Side-chain chemistry of a minibinder against peptide deformylase

How can a small helical protein grip a surface where acidic side chains lie among hydroxyl groups and a hydrophobic patch? Water already serves the polar groups well, so a binder has to make up for whatever water it displaces. That was the problem this site on peptide deformylase from Aquificota posed for a 74-residue minibinder. All structures and binding outcomes here were predicted by a computer model, and none was measured experimentally.

Target sequence: MTYEIRTWPDKILKQKMKEVDFFSDGKLKEYVDVMFKKMYELDGVGLAANQIGIPYRIIVIDTTVREEEGEKGVKLVLINPQIVEKEGEIESTEGCLSFPGVQITIPRAERVKVKAKDINGNDIEIEGKDFLSVVLQHEIDHINGIPFINYLPPVKKRMVLEKYMKSRKKEALKAR

Starting binder: MTEAERLAKRARRLHKKNTDLSMYENFLVDKLIEVGVDLAKKGKLTEEEGVEIFEEGLKDPKTLSRIIRLAEKQ

This is the structural model for those sequences.
């Protein structure tokens, strides 16, 4: 089975993913390992499992790859994550591995609190602010089937999608 | 429009033209815009000074976090 990046309008990006209940099975570790590998190959700071065809509520984050000048990063594996608190609002300019060539500015909560399990099935709680808050919200939206373009006003969303779909057709023709 | 509103508009336009930034670099630019607009509202930064800062930061994204930290101490 190949774990290739899934791009819009792939159905798996539109669906709510299944909860993980297999913590003592080596399968979870296998998923997490391939998710980090794919994330790094694509120069990402976060990845949701459904972006590579894994239909489970798993996200990985590594902001340590962007540490500069003493800024502290984190490396996280979150299983069955759920946002339980949101505070504030910031403008966030984001791209997405599942929307190649798309960059948009959308509102995000400035701070979030997330409850999840770690890879061993232990309960954990993460408070993210600023950049980590943005990344957490972005990845958790994926496993809930919510594409980041949904935060755009309807006219802008249509324009972005039309440009995106045109770009995908052009790339498909070049691959012939 | 106020000076701060004009700065915000020009800065967002400059940001939109730069599509090769990483997600973290985009976050830093968004933060720099927020801080610059706040300084302009307080009369501590003119529209043109703000645009110059954004243009320089976009030329060298590696310095963005340092610039933001210095500005936040104002």
């Amino acid at each position: 089975m190949t774990y290739e990046i899934r791009t819009w309008p792939d159905k798996i990006l539109k669906q709510k993913m299944k909860e993980v209940d297999f913590f003592s099975d080596g399968k979870l570790k296998e998923y997490v390992d391939v998710m980090f590998k794919k994330m790094y190959e694509l120069d990402g700071v976060g990845l949701a499992a459904n972006q590579i065809g894994i239909p489970y509520r798993i996200i990985v984050i590594d902001t340590t790859v962007r540490e500069e000048e003493g800024e502290k990063g984190v490396k996280l594996v979150l299983i069955n994550p759920q946002i339980v608190e949101k505070e504030g609002e910031i403008e966030s300019t984001e791209g997405c591995l599942s929307f190649p060539g798309v960059q948009i500015t959308i509102p995000r909560a400035e701070r979030v609190k997330v409850k999840a399990k770690d890879i061993n099935g232990n309960d954990i709680e993460i408070e993210g602010k600023d950049f980590l808050s943005v990344v957490l919200q972005h990845e958790i939206d994926h496993i809930n089937g919510i594409p980041f373009i949904n935060y755009l006003p309807p006219v802008k969303k249509r324009m972005v999608l039309e440009k995106y779909m045109k770009s995908r057709k052009k790339e498909a023709l070049k691959a012939r | 429009m106020t000076e701060a509103e004009r700065l915000a508009k020009r800065a967002r336009r400059l940001h939109k033209k730069n599509t090769d930034l990483s997600m973290y670099e985009n976050f830093l630019v968004d933060k720099l815009i927020e801080v610059g607009v706040d300084l302009a509202k307080k009369g501590k930064l003119t529209e043109e000074e703000g645009v110059e800062i954004f243009e320089e930061g976009l030329k060298d994204p590696k310095t963005l976090s340092r610039i933001i930290r210095l500005a936040e101490k104002q």

In the starting model, the binder's helix 2 laid M23, Y24 and F27 around target F131, and N26 and D30 against target T93. Helix 1 supplied R12 and H15, while helix 4 reached a loop of target glutamates. Each mutant was made from the current lead, initially this design, and compared with it.

1. With D30M/R69W, predicted affinity fell. D30 on helix 2 had hydrogen-bonded to target T93, and R69 on helix 4 had formed salt bridges with target E69 and E71. Hydrophobic replacements would presumably give up these interactions, but the mutant could not be placed reliably, and neither mutation could be blamed alone.

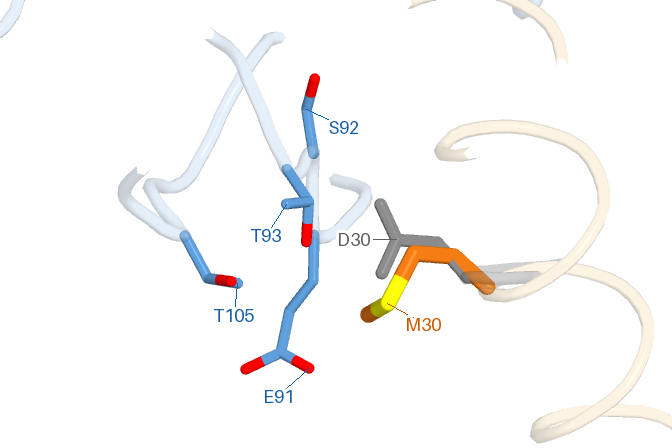
D30M beside target E91, S92, T93 and T105, with the old side chain in gray, the new in orange and target residues in blue. Each close-up shows one of several predicted models, with close polar atoms joined by dashes; a bond that most other predictions lack is treated as absent in the text.

2. S22Y/R66Y ranked far lower. Binder S22, in a loop, had only grazed target R66, and the binder's own R66, on helix 4, had only grazed target E69. Such faint contacts did not explain the drop, and the mutant's position was uncertain.

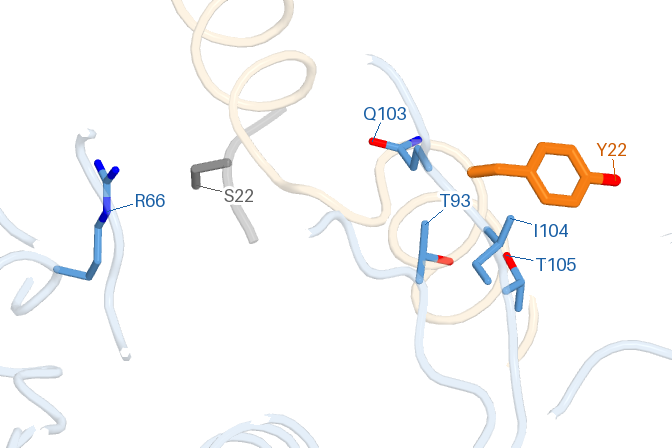
S22Y, overlaid on the earlier design's pose, near target R66, T93 and Q103.

3. A8H was predicted to boost binding greatly and became the current lead. The helix 1 alanine had made no consistent contact, whereas histidine reached far enough to hydrogen-bond to target E91. Binder R12 also gained packing against E91 and a hydrogen bond to target T93, and the backbone of binder N18 bonded to target Q103. The new link may have helped seat this whole side of the binder.

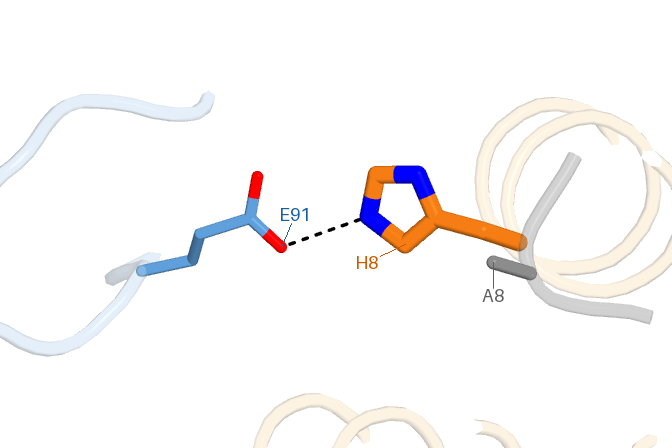
A8H beside target E91.

4. Predicted affinity rose with E34R, which was carried forward. On helix 2, glutamate had scarcely reached target I90, while arginine packed against it. Its long aliphatic stem suits an isoleucine, and its positive charge may also have suited the acidic surroundings, although no salt bridge appeared.

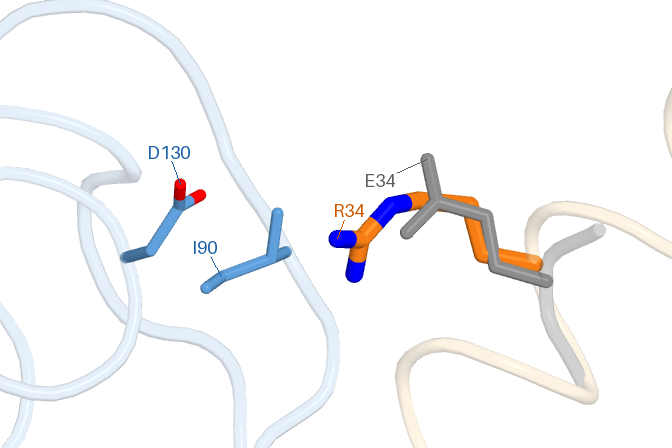
E34R with target I90 and D130.

5. N18T/D30K was far inferior by the score. In the current lead, loop residue N18 only brushed target Q103, while D30 bonded to target T93, including its backbone. Lysine cannot accept hydrogen bonds as aspartate does, a plausible cause, but the mutations came together and gave no dependable pose.

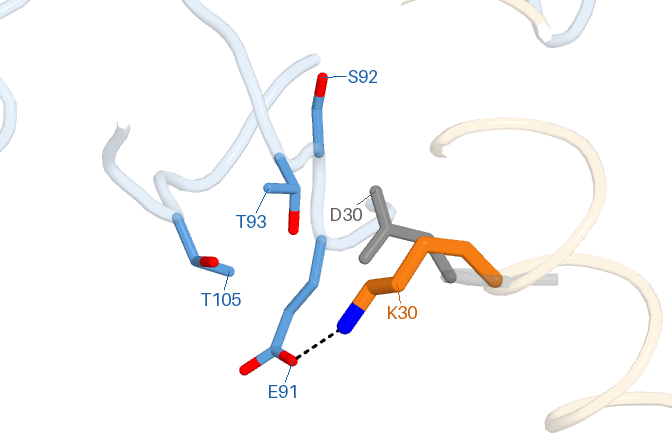
D30K near target E91, S92, T93 and T105.

6. The predicted effect of D30S was strongly negative. Aspartate had packed against target S92 and T93 and hydrogen-bonded to T93, whereas serine merely skimmed that strand. Binder R12 also lost its packing with target T105, as did binder R34 with target I90. Serine was polar, but probably too short to do the same job.

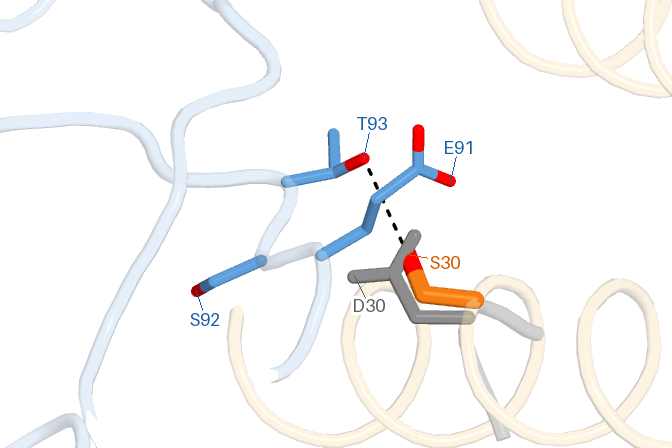
D30S alongside target E91, S92 and T93.

7. T19I/M23Q was predicted to diminish binding sharply. Loop residue T19 had hardly met target Q103, but M23 on helix 2 had nestled against target E94, F131 and V135. A polar amide likely suited that largely hydrophobic spot poorly, though the complex was uncertain and a cost from T19I could not be excluded.

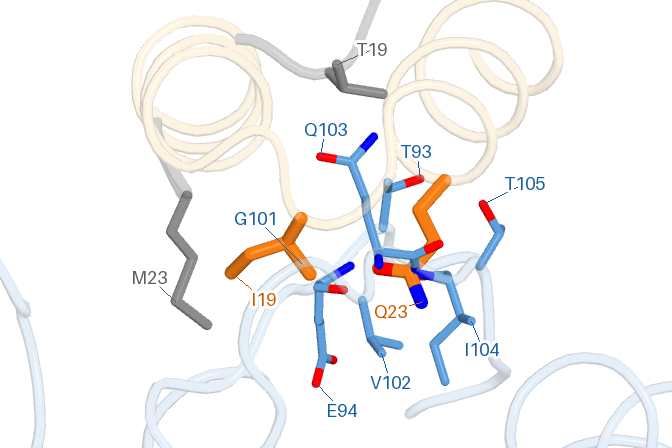
T19I/M23Q, superimposed on the earlier design's pose, with target T93, E94 and Q103.

8. For R12I, predicted affinity fell steeply. From helix 1, arginine had formed a salt bridge with target E91, hydrogen-bonded to T93 and packed against E91 and T105. Isoleucine kept only a marginal contact with E91. The position appeared to need arginine's combination of reach, charge and hydrogen-bond donors.

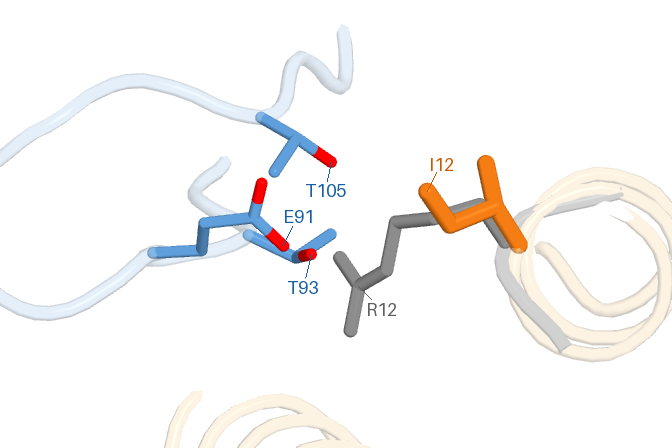
R12I with target E91, T93 and T105.

9. N26Y ranked much lower. Like asparagine, tyrosine at this helix 2 position lay against target T93 and hydrogen-bonded to Q103, and it added packing with Q103. Binder H15 and R69 even gained hydrogen bonds, to target T93 and the E69 backbone respectively. Binder K16 came near target K156, a possible repulsion, but the contacts did not clearly account for so large a loss.

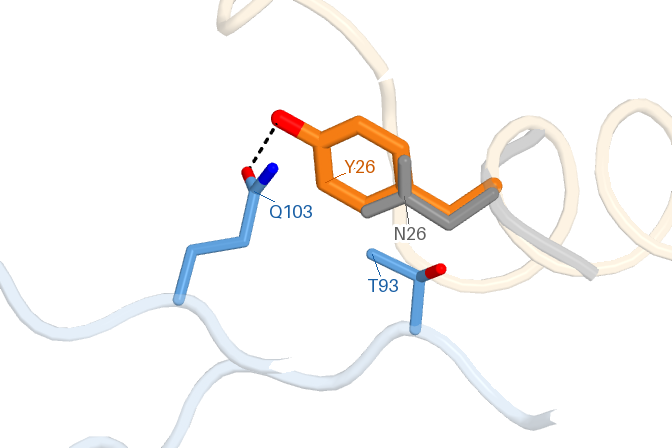
N26Y beside target T93 and Q103.

10. F27V had a large negative predicted effect. The phenylalanine on helix 2 had rested against target D130 and F131. Valine is also hydrophobic, but it is shorter and less favorable in a helix, and probably could not replace the ring's broad surface. The model gave no trustworthy placement to check this against.

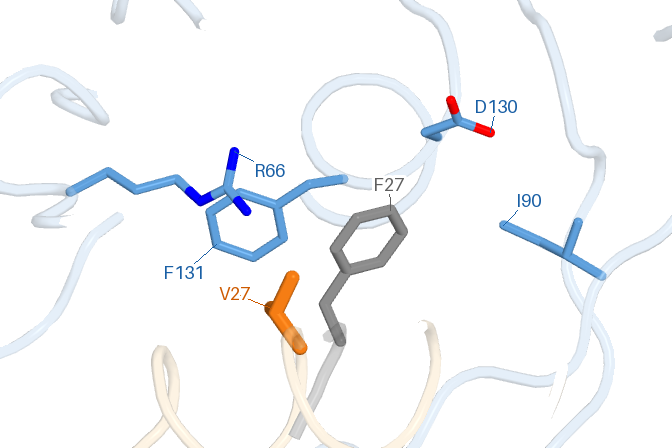
F27V among target R66, I90, D130 and F131.

11. By the score, N26Q was far inferior. Glutamine preserved the hydrogen bond to target Q103 but lost the packing against T93. Taken with the tyrosine mutant, this suggested that asparagine's compact shape mattered, since both larger side chains bonded to Q103 and still fared badly.

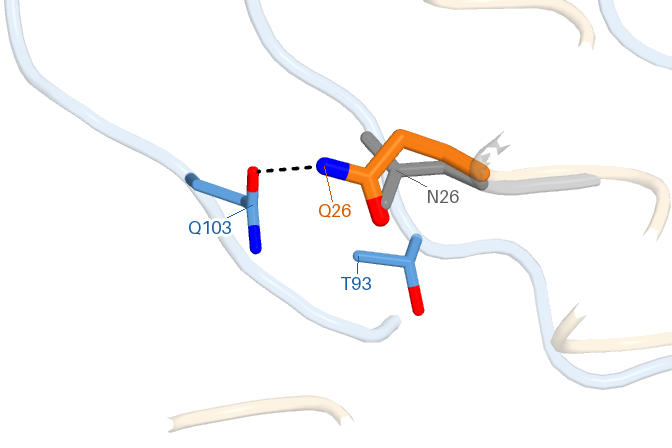
N26Q next to target T93 and Q103.

12. H15L ranked lower. Both side chains packed from helix 1 against target T93, so the contacts left the difference unexplained. Histidine's flat, polar ring may simply have been a better neighbor for threonine.

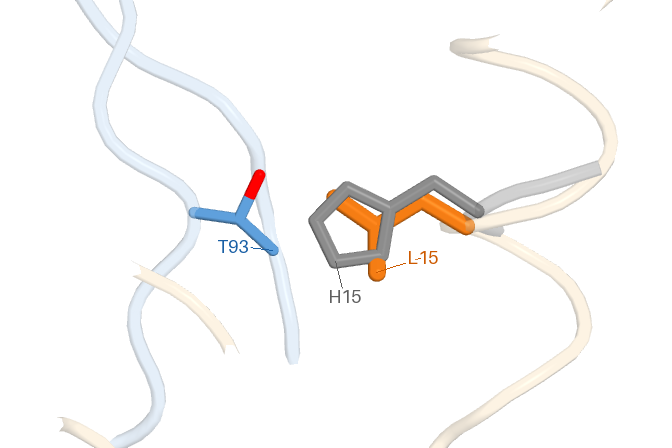
H15L beside target T93.

13. Predicted affinity fell a long way with M23R/D30G. These helix 2 mutations put a charge where methionine had met target F131 and V135, and removed the side chain that bonded to target T93. Glycine may also have loosened the helix. Either mutation could have been costly, and no reliable binding mode emerged.

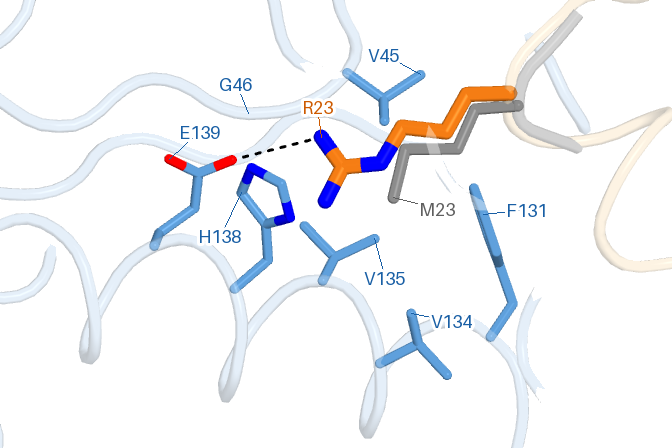
M23R near target V45, F131, V135 and H138.

14. T19K left predicted affinity about unchanged and was not kept. Lysine, like threonine, made only glancing contact with target Q103. This loop position seemed peripheral enough to tolerate a longer, charged side chain.

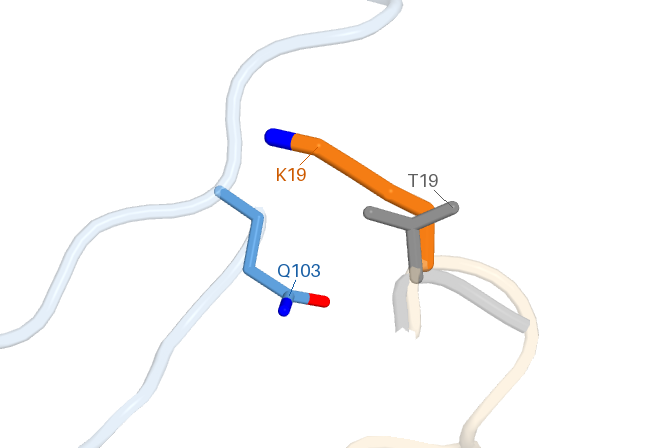
T19K with target Q103.

15. N18Y/L70E ranked higher and became the current lead. Loop residue 18 went from brushing target Q103 to hydrogen-bonding with it through the binder's backbone, something asparagine had also done in mutant 3. Position 70, on helix 4, had no persistent target contact before or after. A better-seated loop was one possible reason, but the credit could not be assigned to either mutation.

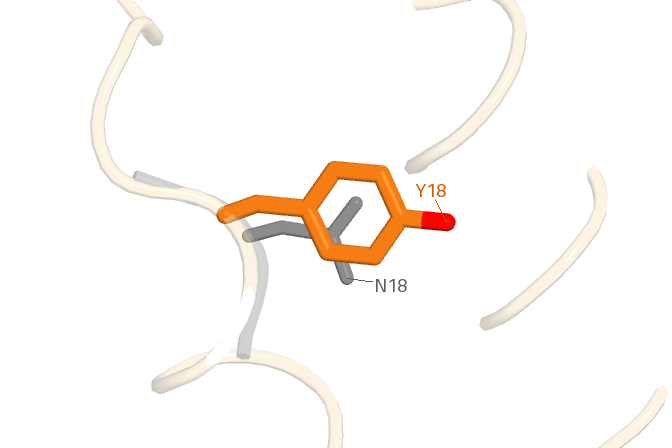
N18Y, with no target residue near enough to be drawn.

16. D30A was predicted to diminish binding severely. Alanine gave up the packing with target S92 and T93 and the hydrogen bonds to T93, and only just reached E91. Binder R12 lost its bond to target T93, and binder M23 its packing with target V135. Since alanine favors helices, the missing carboxylate was the likelier cause.

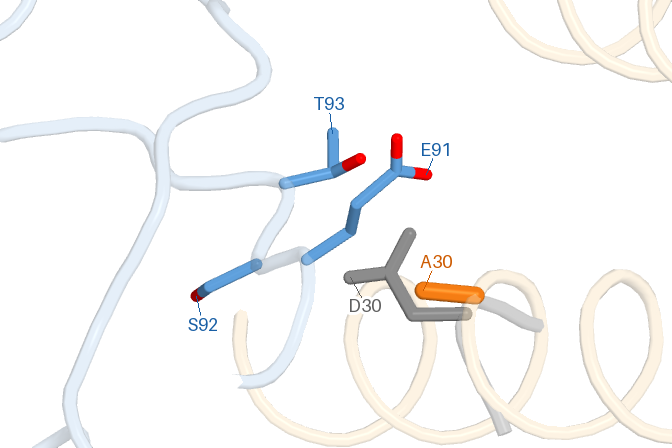
D30A near target E91, S92 and T93.

17. Y18F/D30E ranked far lower. Phenylalanine kept the loop's backbone bond to target Q103. Glutamate still packed against target S92 and T93 and bonded to T93, but lost the bond to its backbone and brought negative charge close to target E91. Binder H8 lost its bond to E91, and binder R12 its links to target T93 and T105. Glutamate's extra length was the likelier culprit, although it was not tested alone.

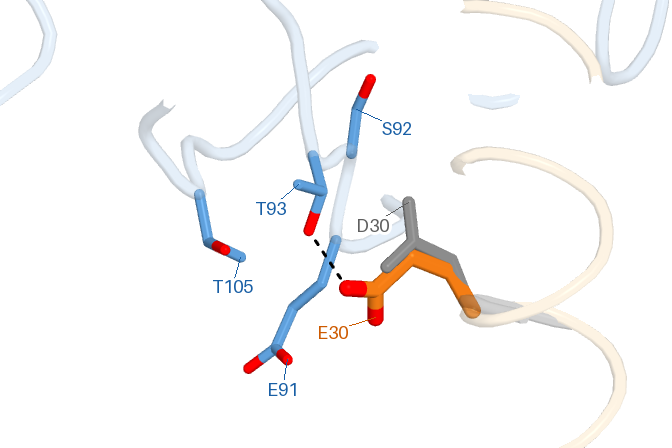
D30E alongside target E91, S92, T93 and T105.

The best design overall was mutant 15, carrying A8H/N18Y/E34R/L70E. It ranked far higher than the start, and its interface was predicted with confidence.

Final binder: MTEAERLHKRARRLHKKYTDLSMYENFLVDKLIRVGVDLAKKGKLTEEEGVEIFEEGLKDPKTLSRIIREAEKQ

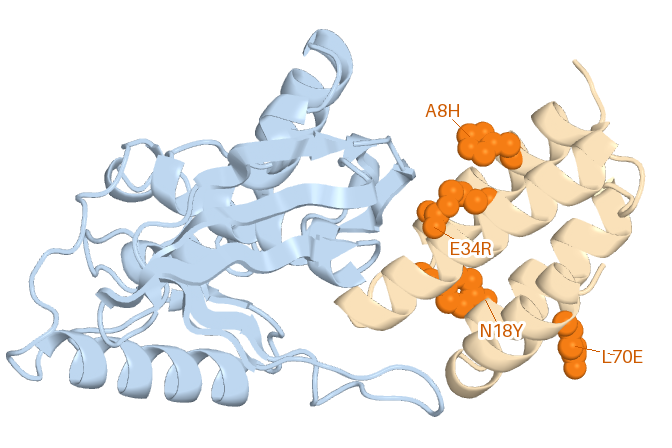
The whole final complex, with the target in pale blue, the binder in pale orange and side chains that differ from the start as orange spheres.

So what did this target want from a binder? Along the target strand from I90 to T93, the predictions favored closely fitted polar side chains. Binder position 30 called for aspartate, bonded to target T93 and its backbone, and every mutant that replaced it ranked lower. Facing target E91, the preference was for histidine at binder position 8 and arginine at 12. Histidine at 15 and a compact asparagine at 26 were favored against target T93, and arginine at 34 against target I90.

Around target F131, the predictions favored hydrophobic bulk: an aromatic ring at binder position 27 and probably methionine at 23, which was only changed in double mutants. Binder Y24 packed there too but was never varied. Binder Y18 and E70 were supported only as a pair, while position 19 tolerated lysine.

The predictions argued against shortening the binder's side chains at 12, 27 or 30 and against enlarging the one at 26. Less directly, they also argued against polar residues at 23 and acidic groups that crowd target E91. Chemical resemblance was no guarantee here, since even the extra methylene of N26Q carried a large predicted cost.